The target was a PqqD family protein from a Gemmatimonadota bacterium.

Target sequence: MPGETTYTIPDEVLTAQLEGEAVLLDLQTKRYYRLNATAARIWKGVEDRLEPNQIVSALMEEFTVAQTTAQAETERTLRDLRARGLLT

Starting antibody Fv, numbered sequentially along each chain: VH: EVQLLESGGGLVQPGGSLRLSCAASGFTFDDDIENWVRQAPGKGLEWVSSIIDLVGSIYYADSVKGRFTISRDNSKNTLYLQMNSLRAEDTAVYYCAGLRFSDFSVVWGQGTTVTVSS VL: DIQMTQSPSSLSASVGDRVTITCRSSQRIDNNLNWYQQKPGKAPKLLIFVADYLQSGVPSRFRGSGSETDFTLTISGLQPEDSATYYCQQDSKTSITFGGGTKVEIK

A model of the two together, with the target as the first chain:
Amino acid sequence: MPGETTYTIPDEVLTAQLEGEAVLLDLQTKRYYRLNATAARIWKGVEDRLEPNQIVSALMEEFTVAQTTAQAETERTLRDLRARGLLT
Amino acid sequence: EVQLLESGGGLVQPGGSLRLSCAASGFTFDDDIENWVRQAPGKGLEWVSSIIDLVGSIYYADSVKGRFTISRDNSKNTLYLQMNSLRAEDTAVYYCAGLRFSDFSVVWGQGTTVTVSS
Amino acid sequence: DIQMTQSPSSLSASVGDRVTITCRSSQRIDNNLNWYQQKPGKAPKLLIFVADYLQSGVPSRFRGSGSETDFTLTISGLQPEDSATYYCQQDSKTSITFGGGTKVEIK
Repeated sequence: MPGETTYTIPDEVLTAQLEGEAVLLDLQTKRYYRLNATAARIWKGVEDRLEPNQIVSALMEEFTVAQTTAQAETERTLRDLRARGLLT
Repeated sequence: EVQLLESGGGLVQPGGSLRLSCAASGFTFDDDIENWVRQAPGKGLEWVSSIIDLVGSIYYADSVKGRFTISRDNSKNTLYLQMNSLRAEDTAVYYCAGLRFSDFSVVWGQGTTVTVSS
Repeated sequence: DIQMTQSPSSLSASVGDRVTITCRSSQRIDNNLNWYQQKPGKAPKLLIFVADYLQSGVPSRFRGSGSETDFTLTISGLQPEDSATYYCQQDSKTSITFGGGTKVEIK
């Protein structure tokens, strides 16, 4: 999965930051999505155009977790966000 | 300072028309949801219309469909409500409200009064 | 359209009381429900966003809760400045609906 595709946030998906979390608004559907601290950091990485391995590094640094855990969380979160139409 | 200023209210006879304006300052309407909300004297809040310019969506309350038209002029950073075929039940204070999603805030104007009376 | 039934329509309470206002939707909605405060002659002020997120600058005595069809605004330790009318508001794909309002008076 890492390196196969670059994820892009559609223009109609708005982001609002909570303290370490985030809320997304999809303007096409008017649906709101709450992101926990881990998902919010992954989302921020996509916003900043980081590659998946850079996102993994950021998670390891902020949350003090093993690389394999951060990689698994990143892959699952990106896949889930894309399945919801919040990433392309 | 972020502000919305409504104008264009007044006294009009049934069947008449008015155009309300809402000028934004301190922020732009881009990528947000803009709304008209009204409140009849002594009554609760009633949504009238929304525009989501980025995705080309416009919505109206059933009570105003076919009579009111919402629009936005990005060059003037101004939201409009064209009200035609006005009825006595359209008498209200009309508020403009803009979502500023990044701040989890909604900016409200102070309102402009529309009175529809013979 | 989705109807929002708000109760009570009015209440009178003392400073320091715990006040509860409820809002029920006619259909299942996501947590896309907001709470507003409105004082006479003023525009509404957003208190609670997406069911339970407290807006910046709103005192912590305000709390939102609930999901799906049943939502609650609670004021723990009512203050004189909380005298106002409170509205719930939902956002559907094609419409916005406000509750009928709850007038809170200090006694």

All structures and effects on binding described here were computed, not measured.

Step 1 put phenylalanine in place of VH Leu99, tyrosine in place of VH Phe101 and glycine in place of VH Phe104, giving what was expected to be a far weaker binder than the starting design. No reliable pose emerged. In the starting CDR-H3, Phe101 had covered target Leu14 to Ala16, Val23 to Leu25 and Tyr32, with Phe104 against target Ala16, Leu18 and Val23. Disturbing this hydrophobic cluster may have been the cost.

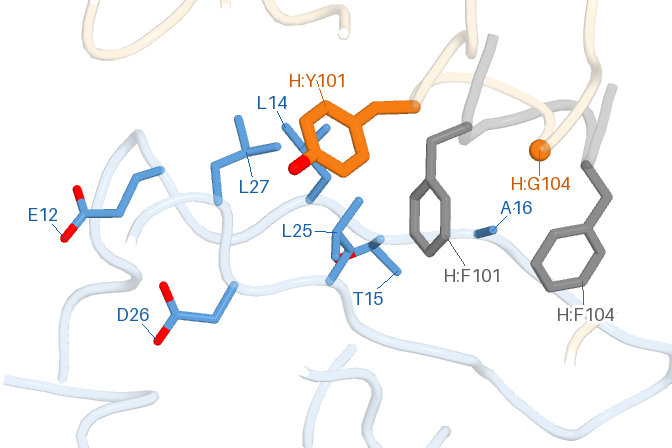
VH Tyr101 and Gly104 laid onto the earlier pose near target Leu14, Ala16 and Leu25, with old side chains gray, new ones orange and target residues blue. These views use one predicted model apiece and draw its polar contacts as dashes; only those that persist from model to model count as bonds in the text.

Step 2 tried phenylalanine in place of VH Ile33, tryptophan in place of VL Tyr53 and glutamate in place of VL Lys93. A much weaker binder was expected, again without a dependable pose. Ile33 had rested on target Leu27 and Tyr53 on target Leu18, where larger rings may have fitted poorly.

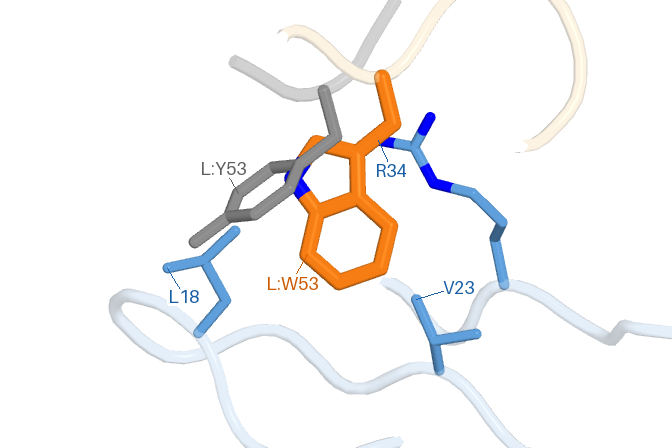
Tryptophan in place of VL Tyr53, with target Leu18, Val23 and Arg34.

With serine in place of VH Phe101 and methionine in place of VL Asn32, step 3 left predicted binding about unchanged. Serine gave up nearly all the ring's contacts. However, methionine lay against target Arg31 as well as Tyr32, and VH Phe104 shifted toward target Leu14 and Thr15, perhaps compensating. Neither mutation was kept.

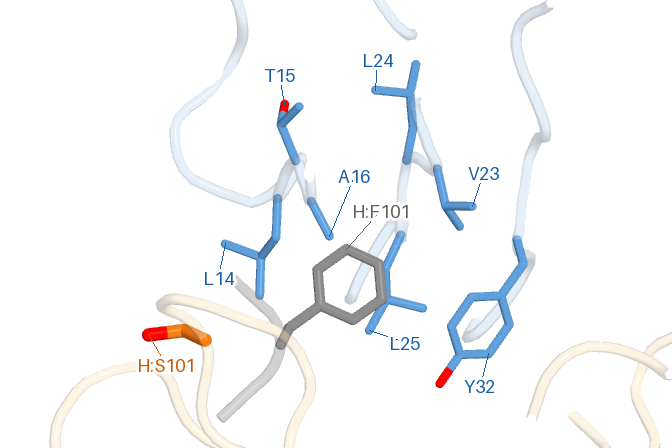
Serine in place of VH Phe101, with target Leu14, Thr15 and Leu25.

Step 4, with serine in place of VH Asp31 and phenylalanine in place of VH Arg100, was expected to be a stronger binder and became the current lead. Neither new residue held a steady contact, so any benefit was probably indirect, through the shape of CDR-H1 and CDR-H3. VH Asp32 now met target Leu14, while VH Phe104 traded target Leu18 and Val23 for Tyr32.

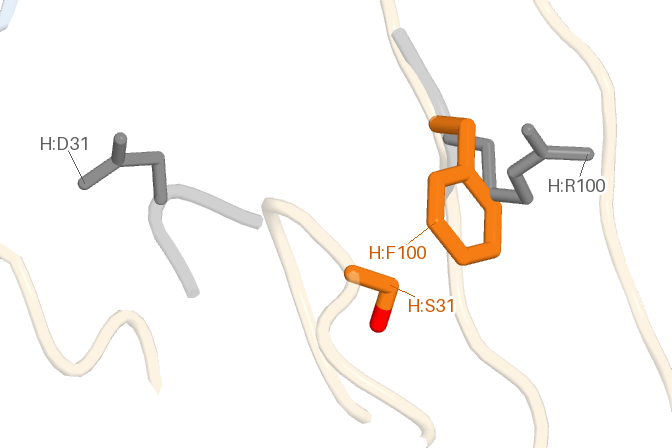
Serine in place of VH Asp31 and phenylalanine in place of VH Arg100, with the old binder laid onto the new pose.

Step 5 combined tyrosine in place of VH Ile33, leucine in place of VH Phe101 and tryptophan in place of VL Val50. The expectation was a far weaker binder than the current lead. Tyrosine added a hydrogen bond to target Lys30, and tryptophan spread over target Val23 and Tyr32 to Arg34. Yet Leu101 made no lasting contact, and VL Asp91 lost its hydrogen bond to target Tyr32. The gains apparently did not offset the losses.

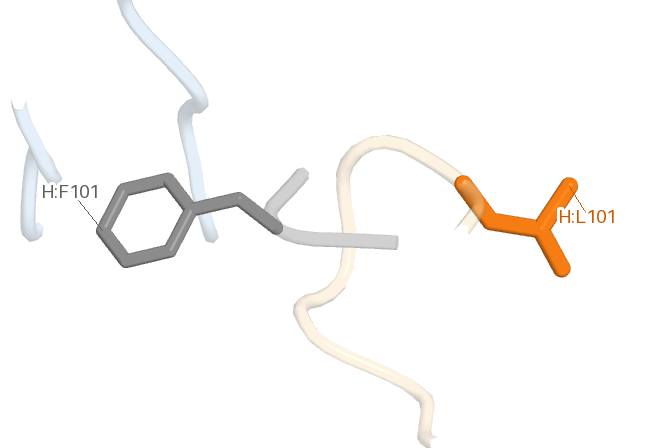
Leucine in place of VH Phe101, with the old binder laid onto the new pose.

Lysine in place of VH Leu54, in step 6, was expected to make a stronger binder and was carried forward. This CDR-H2 position stayed against target Leu27 but no longer packed on Glu12. A positive charge may have suited the acidic loop holding target Asp11 and Glu12, although no salt bridge appeared.

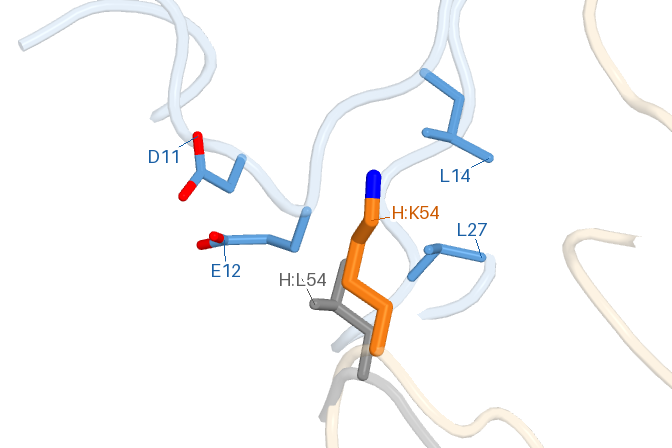
Lysine in place of VH Leu54, with target Asp11, Glu12 and Leu27.

Step 7 placed lysine in place of VH Ser57, with essentially no change in expected binding, and was set aside. Serine had stood clear of the target, and lysine only grazed target Leu27 and Gln28. Hydrogen bonds appeared elsewhere, but the salt bridge from VL Asp30 to target Arg31 was among the losses.

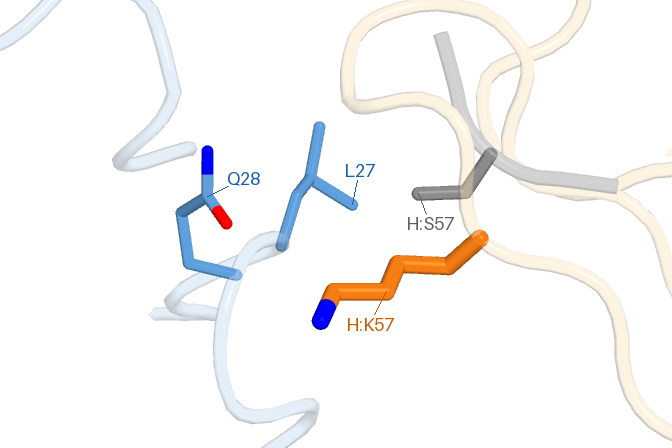
Lysine in place of VH Ser57, with target Leu27 and Gln28.

In step 8, valine in place of VH Ile52 gave an expected weaker binder. The shorter side chain still touched target Leu27, but VH Ile33 no longer did, suggesting that isoleucine's extra carbon supported the packing around that leucine.

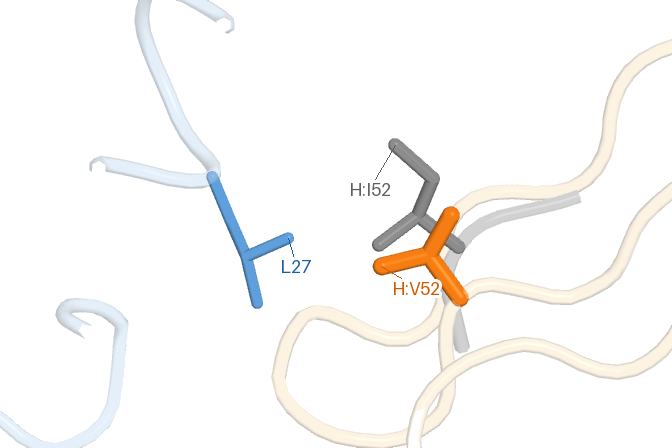
Valine in place of VH Ile52, with target Leu27.

Step 9 brought leucine in place of VH Phe104, isoleucine in place of VL Tyr53 and aspartate in place of VL Thr94. Expected to be a stronger binder, it became the current lead. Position 104 moved from target Tyr32 to Ala16 and Leu18, and VL Phe49 returned to target Tyr32. Ile53 kept target Leu18 and Arg34 while releasing Val23, and Asp94 had no steady partner. Branched aliphatic chains may have fitted better around target Leu18, but no mutation was tested alone.

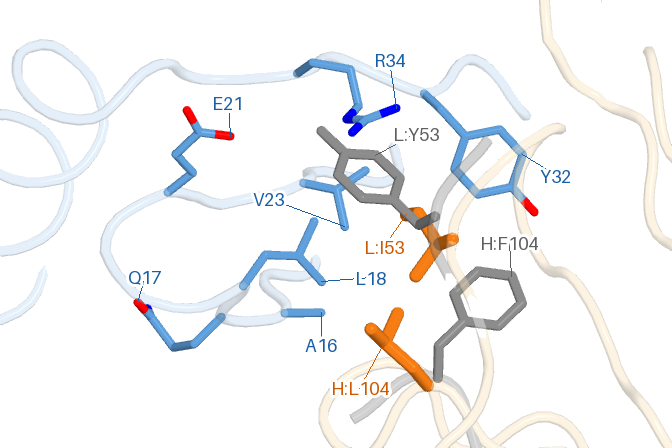
Isoleucine in place of VL Tyr53 and leucine in place of VH Phe104, with target Ala16, Leu18 and Arg34.

Step 10 tested leucine in place of VH Asp32, and a weaker binder was expected. Despite being hydrophobic, leucine lost the contact aspartate had made with target Leu14. VL Asp91 also stopped packing on target Tyr32. Aspartate may have helped position CDR-H1.

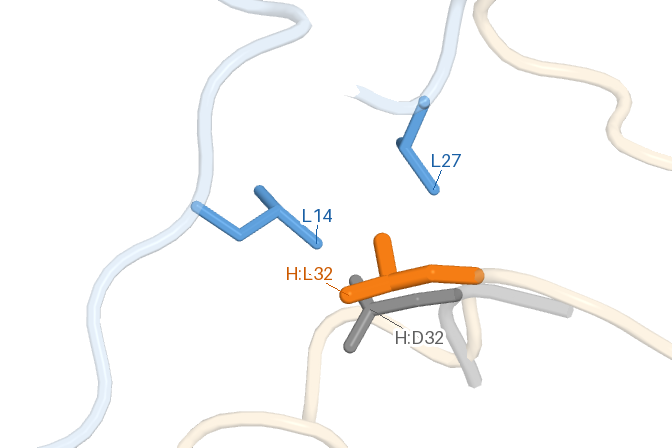
Leucine in place of VH Asp32, with target Leu14 and Leu27.

Valine in place of VH Phe101 and asparagine in place of VH Ser102 made step 11 a weaker binder by prediction. Valine reached only target Leu14 and Leu25, while asparagine, like serine, merely brushed target Thr15 and Ala16. Reduced hydrophobic coverage was the likelier cause.

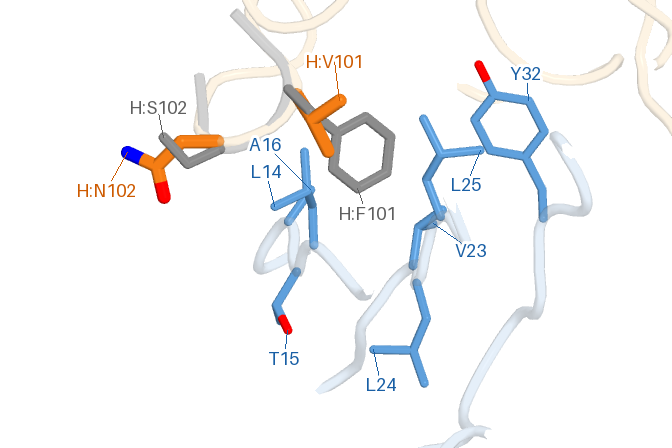
Valine in place of VH Phe101 and asparagine in place of VH Ser102, with target Leu14, Ala16 and Leu25.

Step 12 paired tryptophan in place of VH Asp32 with proline in place of VH Phe101, and was expected to be a much weaker binder. Tryptophan found no stable contact, and proline retained only target Leu14. VL Asp91 left target Tyr32 for a salt bridge with Lys30, seemingly poor compensation.

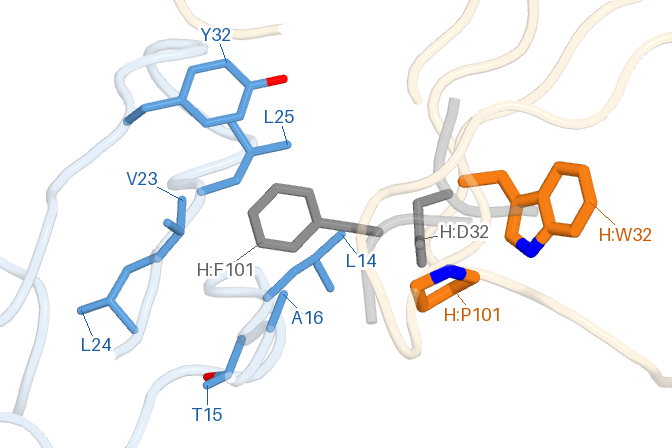
Proline in place of VH Phe101 and tryptophan in place of VH Asp32, with target Leu14, Leu25 and Tyr32.

Step 13 used asparagine in place of VH Asp32, aspartate in place of VH Leu99 and glycine in place of VH Phe101. A far weaker binder was the expected result. Asparagine preserved the contact with target Leu14, but the other new residues lost touch with the target. VH Leu104 reached target Leu14 and Leu25, apparently without replacing the ring, and VL Phe49 came away from target Tyr32.

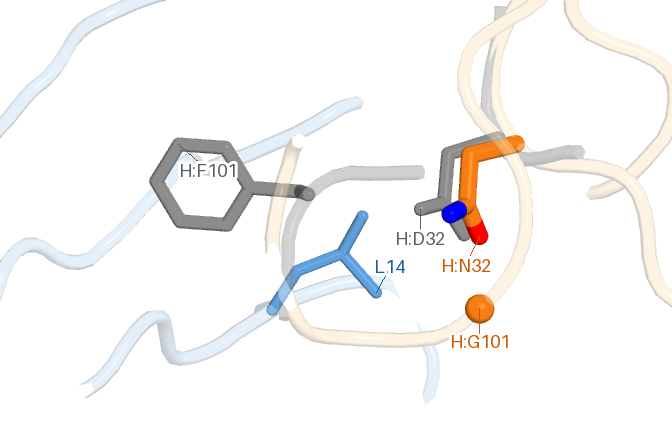
Glycine in place of VH Phe101 and asparagine in place of VH Asp32 near target Leu14, with the old binder laid onto the new pose.

With tyrosine in place of VH Phe101 and serine in place of VL Asp30, step 14 was expected to be a weaker binder. Tyrosine kept all of phenylalanine's contacts and added a hydrogen bond to the backbone of target Val23. Serine lost the salt bridge to target Arg31, a plausible cause, though burying tyrosine's hydroxyl could also have cost something.

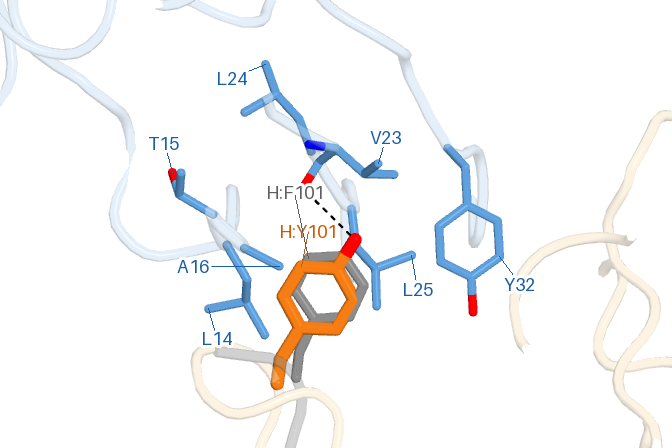
Tyrosine in place of VH Phe101, with target Leu14, Val23 and Tyr32.

Step 15 introduced arginine in place of VH Ile33, isoleucine in place of VL Phe49 and lysine in place of VL Ser92, for an expected much weaker binder. The pose shifted. Arginine abandoned target Leu27, the framework isoleucine scarcely reached target Tyr32, and lysine sat near the positive charge of target Arg31. Lost packing and repulsion may both have contributed.

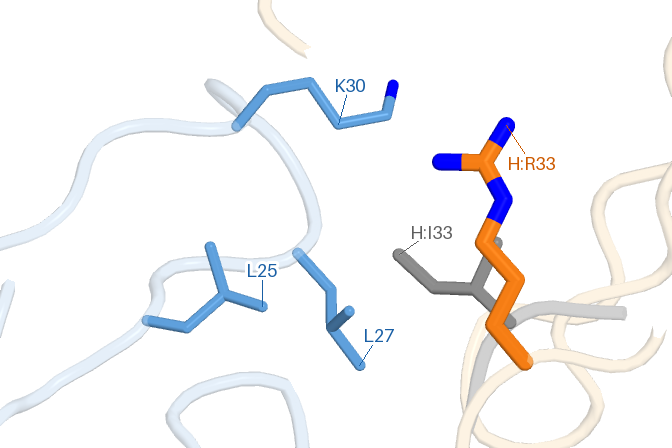
Arginine in place of VH Ile33, with target Leu25, Leu27 and Lys30.

Asparagine in place of VL Ser95, in step 16, was expected to bind about as well as the current lead and was not adopted. Serine had only skimmed target Lys30 and asparagine made no steady contact, suggesting that this CDR-L3 position contributed little.

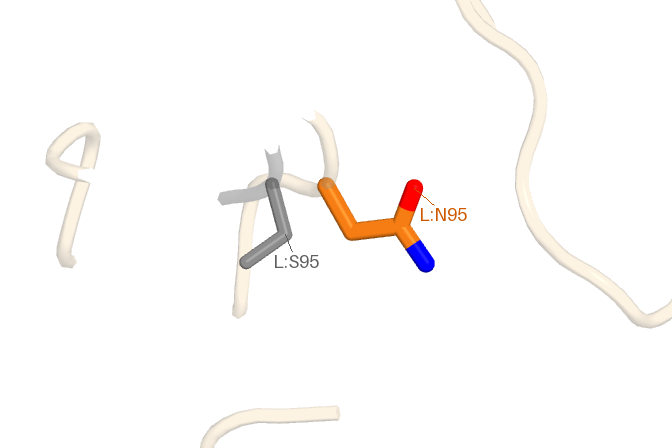
Asparagine in place of VL Ser95.

The best design came from step 9 and was expected to be a far stronger binder than the start, with a confidently modelled interface. It carried the mutations to VH Ser31, Lys54, Phe100 and Leu104 and VL Ile53 and Asp94.

Its sequence: VH: EVQLLESGGGLVQPGGSLRLSCAASGFTFDSDIENWVRQAPGKGLEWVSSIIDKVGSIYYADSVKGRFTISRDNSKNTLYLQMNSLRAEDTAVYYCAGLFFSDLSVVWGQGTTVTVSS VL: DIQMTQSPSSLSASVGDRVTITCRSSQRIDNNLNWYQQKPGKAPKLLIFVADILQSGVPSRFRGSGSETDFTLTISGLQPEDSATYYCQQDSKDSITFGGGTKVEIK

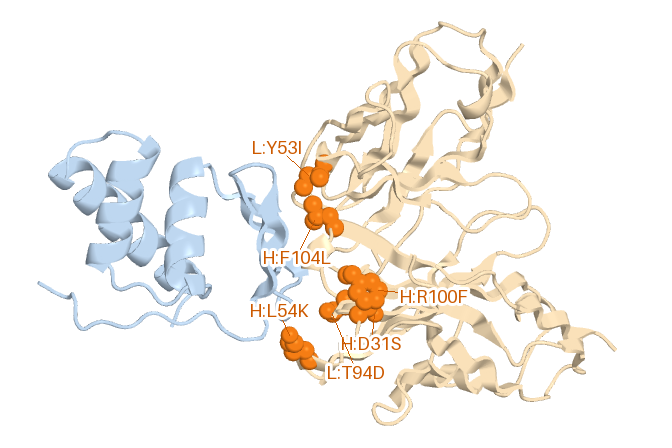
The final complex, with the target pale blue, the binder pale orange and side chains that differ from the start as orange spheres.

For this target, the predictions favored a hydrophobic center with charged partners at its edges. Phenylalanine at VH 101 covered the strands around target Leu14, Val23 and Leu25, and smaller residues there accompanied weaker predicted binding except when serine came with VL Met32. Target Leu27 suited VH Ile33, Ile52 and Val55, with lysine at VH 54 beside the acidic loop. Target Leu18 suited aliphatic chains at VH 104 and VL 53, and VH Asp32 held target Leu14. VL Asn32, Phe49, Val50 and Asp91 surrounded target Tyr32, while VL Asp30 and Asp52 paired with target Arg31 and Arg34.

The predictions argued against shortening VH Ile52 or putting leucine at VH 32. Less certainly, because these came in combinations, they disfavored aromatic or charged residues at VH 33, removal of VL Asp30 and positive charge near target Arg31.